# Mutating a nanobody against an ester cyclase

The surface this nanobody covers on its target, an ester cyclase from the Terrabacteria group, is a largely nonpolar patch of loops and helices, rich in methionine and proline. Its polar features include exposed loop backbone and a glutamate. All structures and binding effects here are computed, and none is measured.

Target sequence: MDAHRNKQNLQRLYDEVMNDHRVDAADELITPDRPDHDPNLPPEFTEGREGFKRLFEMFIEAFPDLSFRNEHMVAEGDLVAAHSLMRGTHRGAFMGIPPTGRSFSVYASDVCRFTDDGLISEHWGVFDMGSLMGQLGVSPPDRA

Starting nanobody: EVQLVESGGGLVQAGGSLRLSCVASGITLGGWPNAWYRQPPGNERDWVATIFQEYTGYADSVKGRFTVSRDNAKNTLYLQMNSLEPEDTATYYCWDFNHNIWGQGTLVTVSS

Predicted structure:
């Protein structure tokens, strides 16, 4: 088990897939059946590598300049956790909302489990969806 | 079988109100966005309103006049349309993001 290698492989996911938008590079980095425990995602996006690729393609279509900058990355055992700044400009439809032209900047967290071979085999994640929606101009009702 | 069925369209005078319904079967609404779109005669389908959890969003042309809501117990999406104008004449469609499915549409005609 190599924490340094696992951190490098997670950084490679950010660099190649999440920042360069080469979604098929995930085939080298993520196990085919990787479960995802993000509570904000519907089942179609949470199961396996193909679920991840579908989700990220949706985000890239909505935010063609989508980027992530890792602020902190720590490893223990077979887990790596990253705290990132996620940014984008709303230029395509997002969850049925037409492009607003507005930009967002929010934090995201990703915890990934790695196989002995250095592939991502399990993911827990969250990003600040409320802040993102608010920055795009979609707000909850004031005072319920 | 998974489907969305709109109803509640019809002919209404300008200034009037209508409430559209979209009943889902084979799926449960509520986790991810649902939306209303409309297609005016001879034009492309335009976004009208989206509901996602507690969030709602509206096209500028309907803001303040239309209200989208969802009743999870009835598995139904609603569009309350007030102060209707002739420019609101269109076939109205409901949409489910999670499965990317559309209803058959319900025609709304607003006369002067």
């Amino acid at each position: 088990m190599d924490a340094h290698r696992n951190k490098q492989n997670l950084q490679r996911l950010y660099d190649e897939v999440m920042n360069d938008h080469r979604v098929d590079a995930a085939d080298e980095l993520i196990t085919p059946d990787r479960p995802d425990h993000d509570p904000n995602l519907p089942p179609e996006f949470t199961e396996g590598r193909e679920g991840f690729k579908r989700l990220f393609e949706m985000f890239i279509e909505a935010f063609p300049d989508l980027s992530f900058r890792n602020e902190h990355m720590v490893a223990e055992g077979d887990l790596v956790a990253a705290h990132s700044l996620m940014r984008g400009t709303h230029r395509g439809a997002f969850m049925g909302i037409p492009p607003t032209g507005r930009s967002f900047s929010v934090y995201a967290s990703d915890v990934c489990r790695f196989t002995d071979d250095g592939l991502i085999s399990e993911h827990w994640g969250v990003f600040d969806m409320g802040s993102l929606m608010g920055q795009l101009g979609v707000s909850p009702p004031d005072r319920a | 079988e998974v489907q969305l069925v709109e109803s509640g369209g019809g002919l209404v005078q300008a200034g009037g109100s209508l409430r559209l319904s979209c009943v889902a079967s084979g799926i449960t609404l509520g986790g991810w966005p649902n939306a209303w779109y409309r297609q005016p005669p001879g034009n492309e389908r335009d976004w009208v309103a989206t509901i996602f959890q507690e969030y709602t969003g509206y096209a500028d042309s309907v803001k303040g006049r239309f209200t989208v809501s969802r009743d999870n117990a009835k598995n139904t999406l609603y569009l309350q349309m007030n102060s209707l104008e002739p420019e609101d004449t269109a076939t109205y469609y409901c949409w489910d993001f999670n499965h990317n499915i559309w209803g058959q549409g319900t025609l709304v005609t607003v006369s002067s």

Numbering runs sequentially along each chain and follows no antibody scheme.

In the starting model, the nanobody surrounds the target loop from M95 to P98. Binder W32, P33, F52, W95 and F97 all touch target M95, while framework residues Y37 and W47 hydrogen-bond to the backbone of target G96. On one flank, binder W32 and F97 reach the region of target P42 and F45. On the other, binder F52 and Y55 meet the helix carrying target M129 and M133.

Each mutant is made from the template, meaning the best design so far, and compared with it.

## N to I at position 98

With N to I at position 98, the mutant likely ranks alongside the template as a binder. The CDR3 asparagine only grazes target P42 and E44, whereas isoleucine rests against the proline. Elsewhere, binder W47 loses its hydrogen bond to target G96, so a small nonpolar gain may be offset by a polar loss. The template is unchanged.

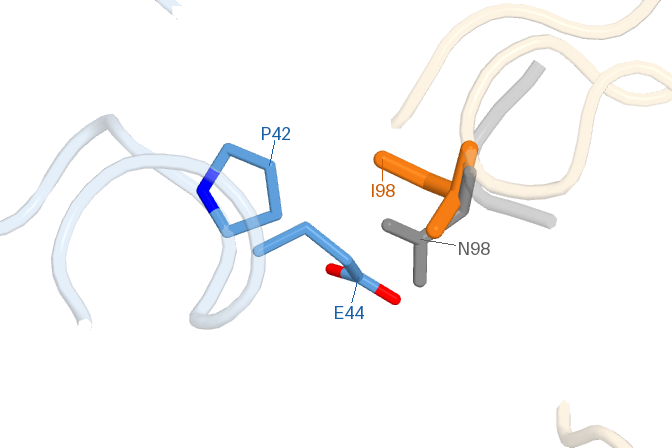
N to I at position 98 near target P42 and E44, with the old side chain gray, the new one orange and target residues blue. In every panel, a dashed line is a polar contact in that particular model; the text follows the consensus of the predictions, so the two can differ.

## F to W at position 97

With F to W at position 97, the predicted grip on the target loosens. The CDR3 phenylalanine sits against target F45, M58 and M95, and the mutant cannot be placed reliably. Tryptophan's larger ring system may be hard to fit among those side chains. The template keeps F97.

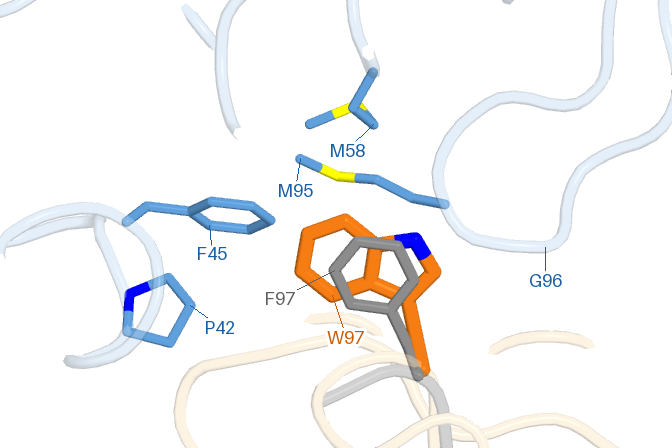
F to W at position 97, with target P42, F45, M58, M95 and G96.

## F to I at position 97

If F to I at position 97 is introduced, binding is expected to weaken. No trustworthy structure shows whether isoleucine reaches target F45, M58 and M95 as the ring does. Both side chains are hydrophobic, so shape is a plausible cause, since isoleucine branches right next to the backbone. The mutation is dropped.

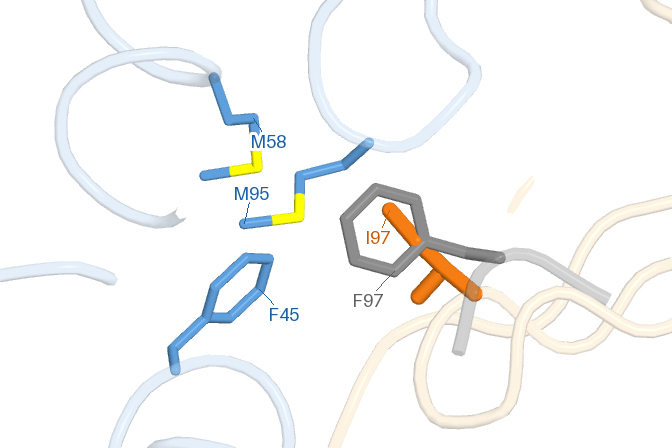
F to I at position 97, with target F45, M58 and M95.

## T to N at position 50 and E to K at position 54

Combining T to N at position 50 with E to K at position 54 decreases the predicted affinity. In the template's CDR2, T50 leans on target I97, and E54 just brushes target P140 and P141. Asparagine lacks threonine's methyl group and lysine reverses a charge, but the mutant's placement is uncertain and neither mutation can be singled out. Both are discarded.

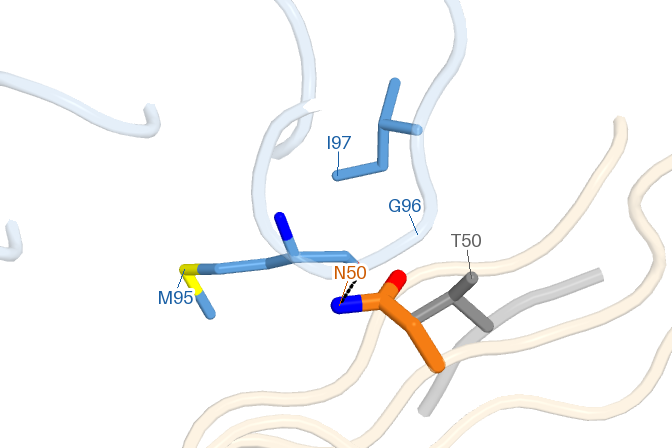
T to N at position 50, with target M95, G96 and I97.

## W to I at position 32

With W to I at position 32, the mutant likely ranks below the template. This CDR1 tryptophan spans target N40, L41, P42 and M95, bridging two loops. Isoleucine is probably too small to do the same, although there is no dependable model of its contacts. W32 stays.

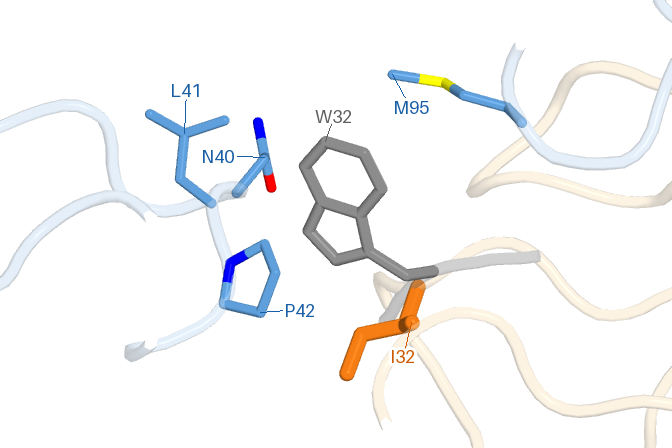
W to I at position 32, with target N40, L41, P42 and M95.

## F to T at position 52 and Y to I at position 55

With F to T at position 52 and Y to I at position 55, the modelled grip loosens. Binder F52 lies against target M95, M129 and M133, while Y55 covers target G130, M133 and V138 through P140. The mutant has no well-defined binding mode. Aromatic rings pair well with methionine, so losing F52 could be costly, but either mutation may be responsible. Neither is kept.

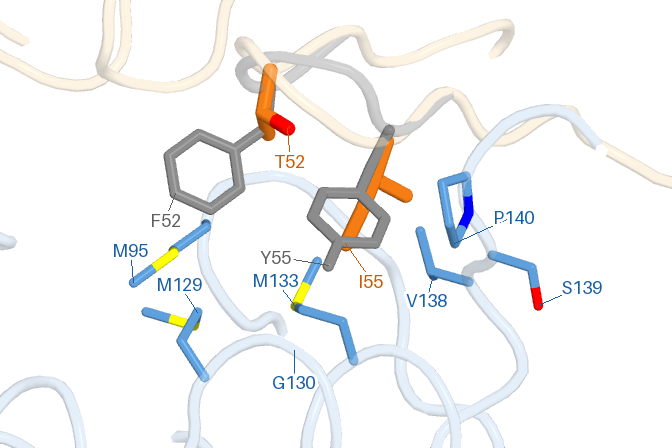
F to T at position 52 and Y to I at position 55, overlaid on the template's pose, with target M95, M129, G130, M133 and V138 through P140.

## F to A at position 97

If F to A at position 97 is introduced, binding is predicted to stay about the same. Alanine gives up the ring's contacts with target F45, M58 and M95 and forms no lasting ones of its own. This suggests that the ring adds little net benefit, and that tryptophan and isoleucine suffer from awkward bulk more than from lost contacts. The template stays as it is.

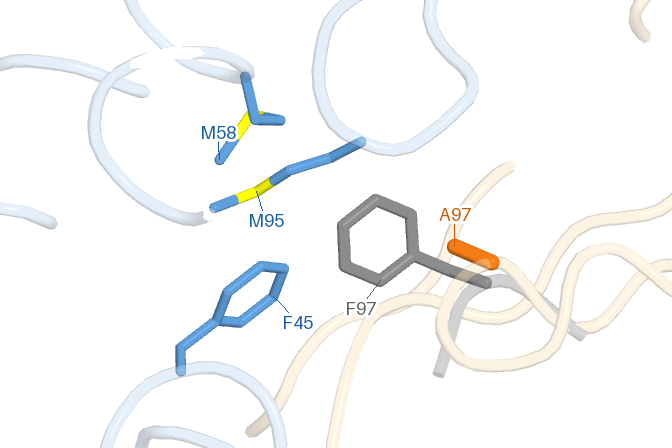
F to A at position 97, with target F45, M58 and M95.

## P to A at position 33

P to A at position 33 increases the predicted affinity. Both residues touch target M95, and the differences appear around them. Binder W32 gains contact with target M58, binder T50 hydrogen-bonds to the backbone of target M95, and binder N98 settles against target P42. The bond from binder W47 to target G96 is lost.

Removing proline's ring may let CDR1 and its neighbors seat more comfortably. This mutant becomes the template.

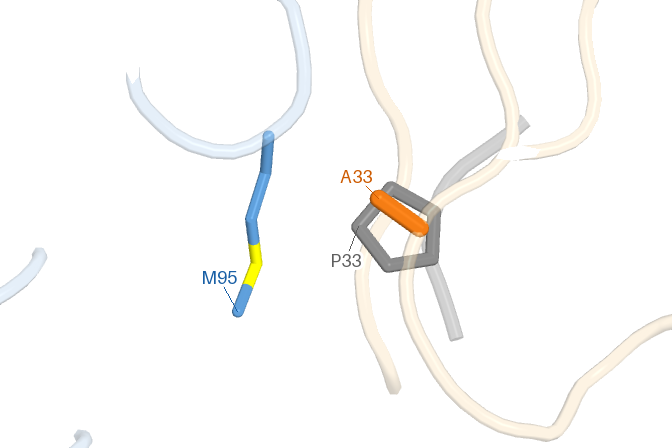
P to A at position 33, with target M95.

## T to A at position 50

With T to A at position 50, the mutant likely ranks far below the template. Threonine now both bonds to the backbone of target M95 and presses against target I97. The mutant's position on the target is unresolved, but alanine has no hydroxyl and less bulk, so it plausibly compromises both roles. T50 is retained.

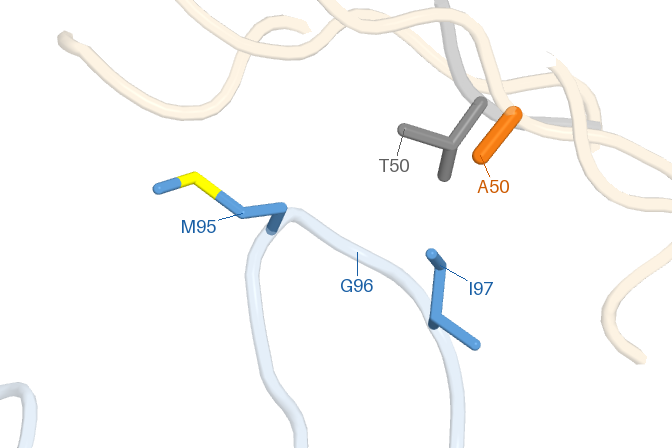
T to A at position 50, with target M95, G96 and I97.

## A to G at position 33

With A to G at position 33, the computed grip loosens. Alanine's methyl group sits on target M95, which glycine hardly reaches, and binder W32 also loses contact with target F45. Alanine may be a useful middle ground, free of proline's ring yet less floppy than glycine. A33 remains.

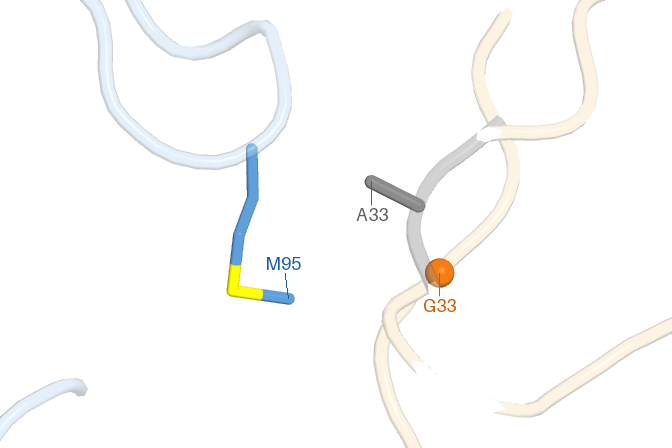
A to G at position 33, with target M95.

## W to Y at position 32 and G to H at position 57

If W to Y at position 32 and G to H at position 57 are introduced, binding is expected to weaken sharply. In this template, W32 hydrogen-bonds to the backbone of target N40 and contacts target L41, P42, F45, L55, M58 and M95. Binder G57 only skims target V138.

Tyrosine may cover too little of that broad patch, or histidine may crowd the other flank. With both mutations present and no reliable structure, the cause stays open. Neither is carried forward.

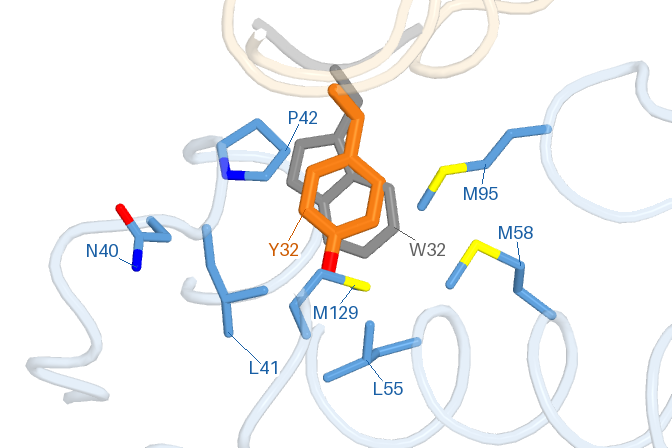
W to Y at position 32, with target N40, L41, P42, L55, M58, M95 and M129.

## G to S at position 57 and N to D at position 98

With G to S at position 57 and N to D at position 98, predicted affinity is maintained. Serine contacts target I97 and V138, where glycine offers almost nothing. Binder N98 lies against target P42 and E44, however, and aspartate there puts a negative charge near the glutamate. Added packing and repulsion may cancel, and the template is unchanged.

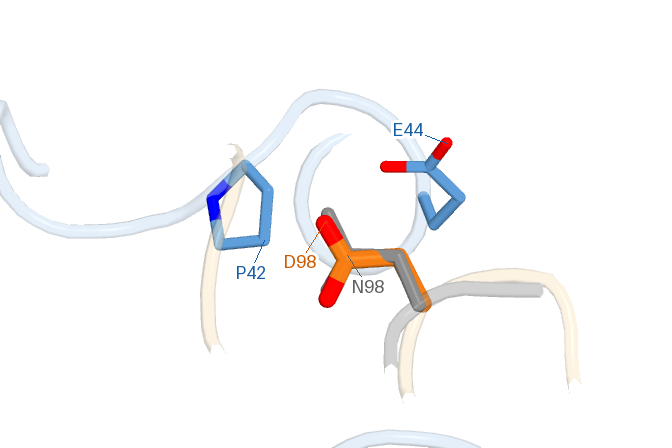
N to D at position 98, with target P42 and E44.

## Y to M at position 55 and N to L at position 98

With Y to M at position 55 and N to L at position 98, the mutant likely ranks far above the template. The tyrosine touches target G130, M133 and S139, while methionine lies on target M129 and G130. Leucine keeps asparagine's partners, target P42 and E44.

A flexible methionine may follow the helix surface better, and leucine may suit the proline ring better than an amide does. Still, the contacts alone do not explain so large a gain, and neither mutation is tested alone. Both enter the template.

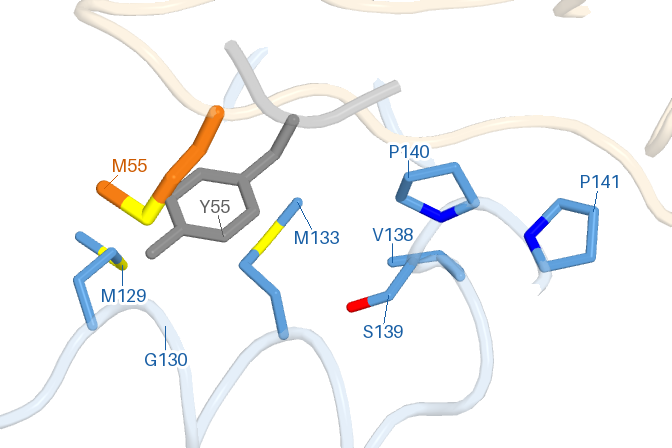
Y to M at position 55, with target M129, G130, M133 and V138 through P141.

## F to N at position 97

With F to N at position 97, the predicted grip tightens. The ring's contacts with target F45, M58 and M95 shrink to a faint touch on M95. Meanwhile, binder T50 gains packing against target M95, and binder F52 loses target M133.

These contacts do not clearly account for the improvement. A smaller residue may let the target loop settle closer to binder T50, which would agree with alanine being tolerated at position 97. N97 joins the template.

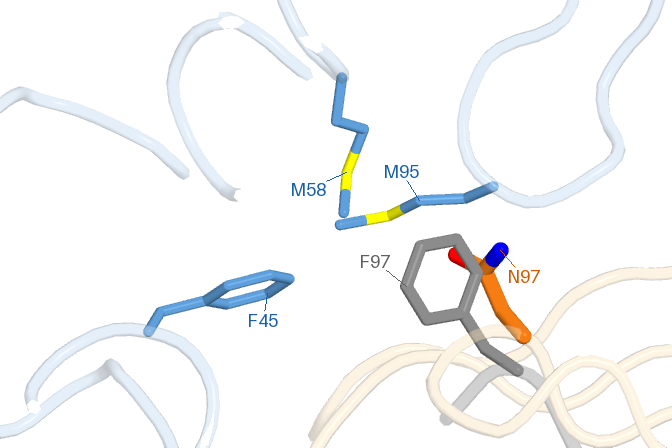
F to N at position 97, with target F45, M58 and M95.

## L to Y at position 98

If L to Y at position 98 is introduced, binding is predicted to weaken. Leucine now reaches target F45 as well as P42 and E44, and tyrosine keeps only the latter pair. Hydrogen bonds from binder T56 to target S139 and from binder H99 to target E44 also disappear.

Binder W47, Q53 and M55 pick up target V138, N40 and M129, respectively, apparently without making up the loss. The larger ring may shift the whole nanobody. L98 stays.

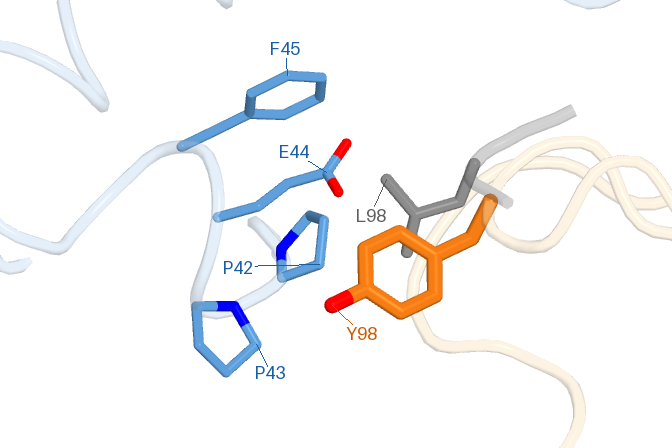
L to Y at position 98, with target P42, P43, E44 and F45.

## T to I at position 50

T to I at position 50 greatly decreases the predicted affinity. Isoleucine preserves the packing against target M95 and I97 but cannot make threonine's hydrogen bond to the M95 backbone. Binder F52 and N97 gain contact with target M133 and M95, respectively, while binder W47 loses target G96. Since the local packing survives, the missing hydroxyl is the likeliest cause. The template keeps T50.

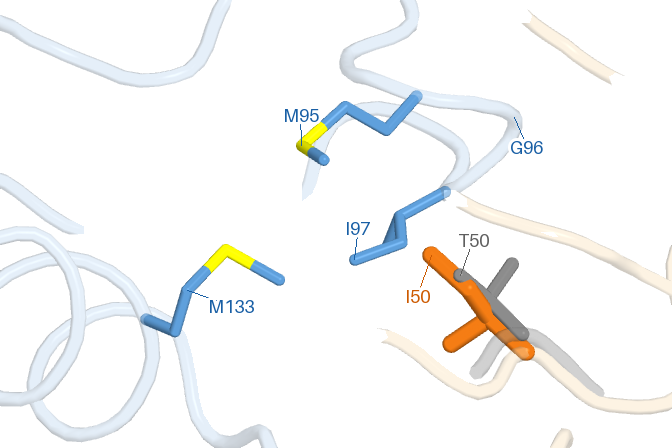
T to I at position 50, with target M95, G96, I97 and M133.

## The final design

The best design overall carries P to A at position 33, Y to M at position 55, F to N at position 97 and N to L at position 98. It is predicted to bind far better than the starting nanobody, and its interface is modelled with confidence.

Final sequence: EVQLVESGGGLVQAGGSLRLSCVASGITLGGWANAWYRQPPGNERDWVATIFQEMTGYADSVKGRFTVSRDNAKNTLYLQMNSLEPEDTATYYCWDNLHNIWGQGTLVTVSS

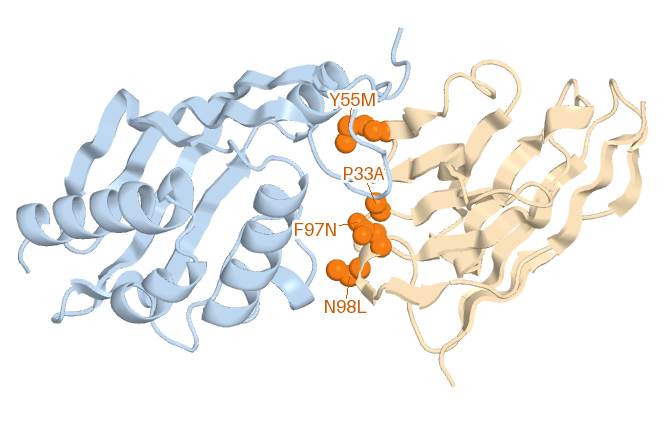
The final complex, with the target pale blue, the binder pale orange and the side chains that differ from the start as orange spheres.

## What this target wants from a binder

The predictions favor enclosing target M95 with nonpolar side chains while bonding to its loop's backbone. Binder W32, A33, F52 and W95 supply the enclosure, W47 covers target G96 through P98, and the hydroxyls of T50 and Y37 supply the bonds. Of the residues tried, position 32 does best with a broad tryptophan, 33 with a small alanine and 50 with threonine. The roles of binder Y37, W47 and W95 rest on modelled contacts alone.

On the flanks, the predictions favor nonpolar, nonaromatic M55 and L98 as a pair, with hydrogen bonds from binder T56 to target S139 and from binder H99 to target E44. Binder position 97 does best with a compact asparagine, despite its hydrophobic surroundings.

They argue against replacing binder T50 or shrinking W32, and against glycine at 33, tryptophan or isoleucine at 97, and tyrosine at 98. A negative charge beside target E44 also deserves caution, though its cost is not isolated.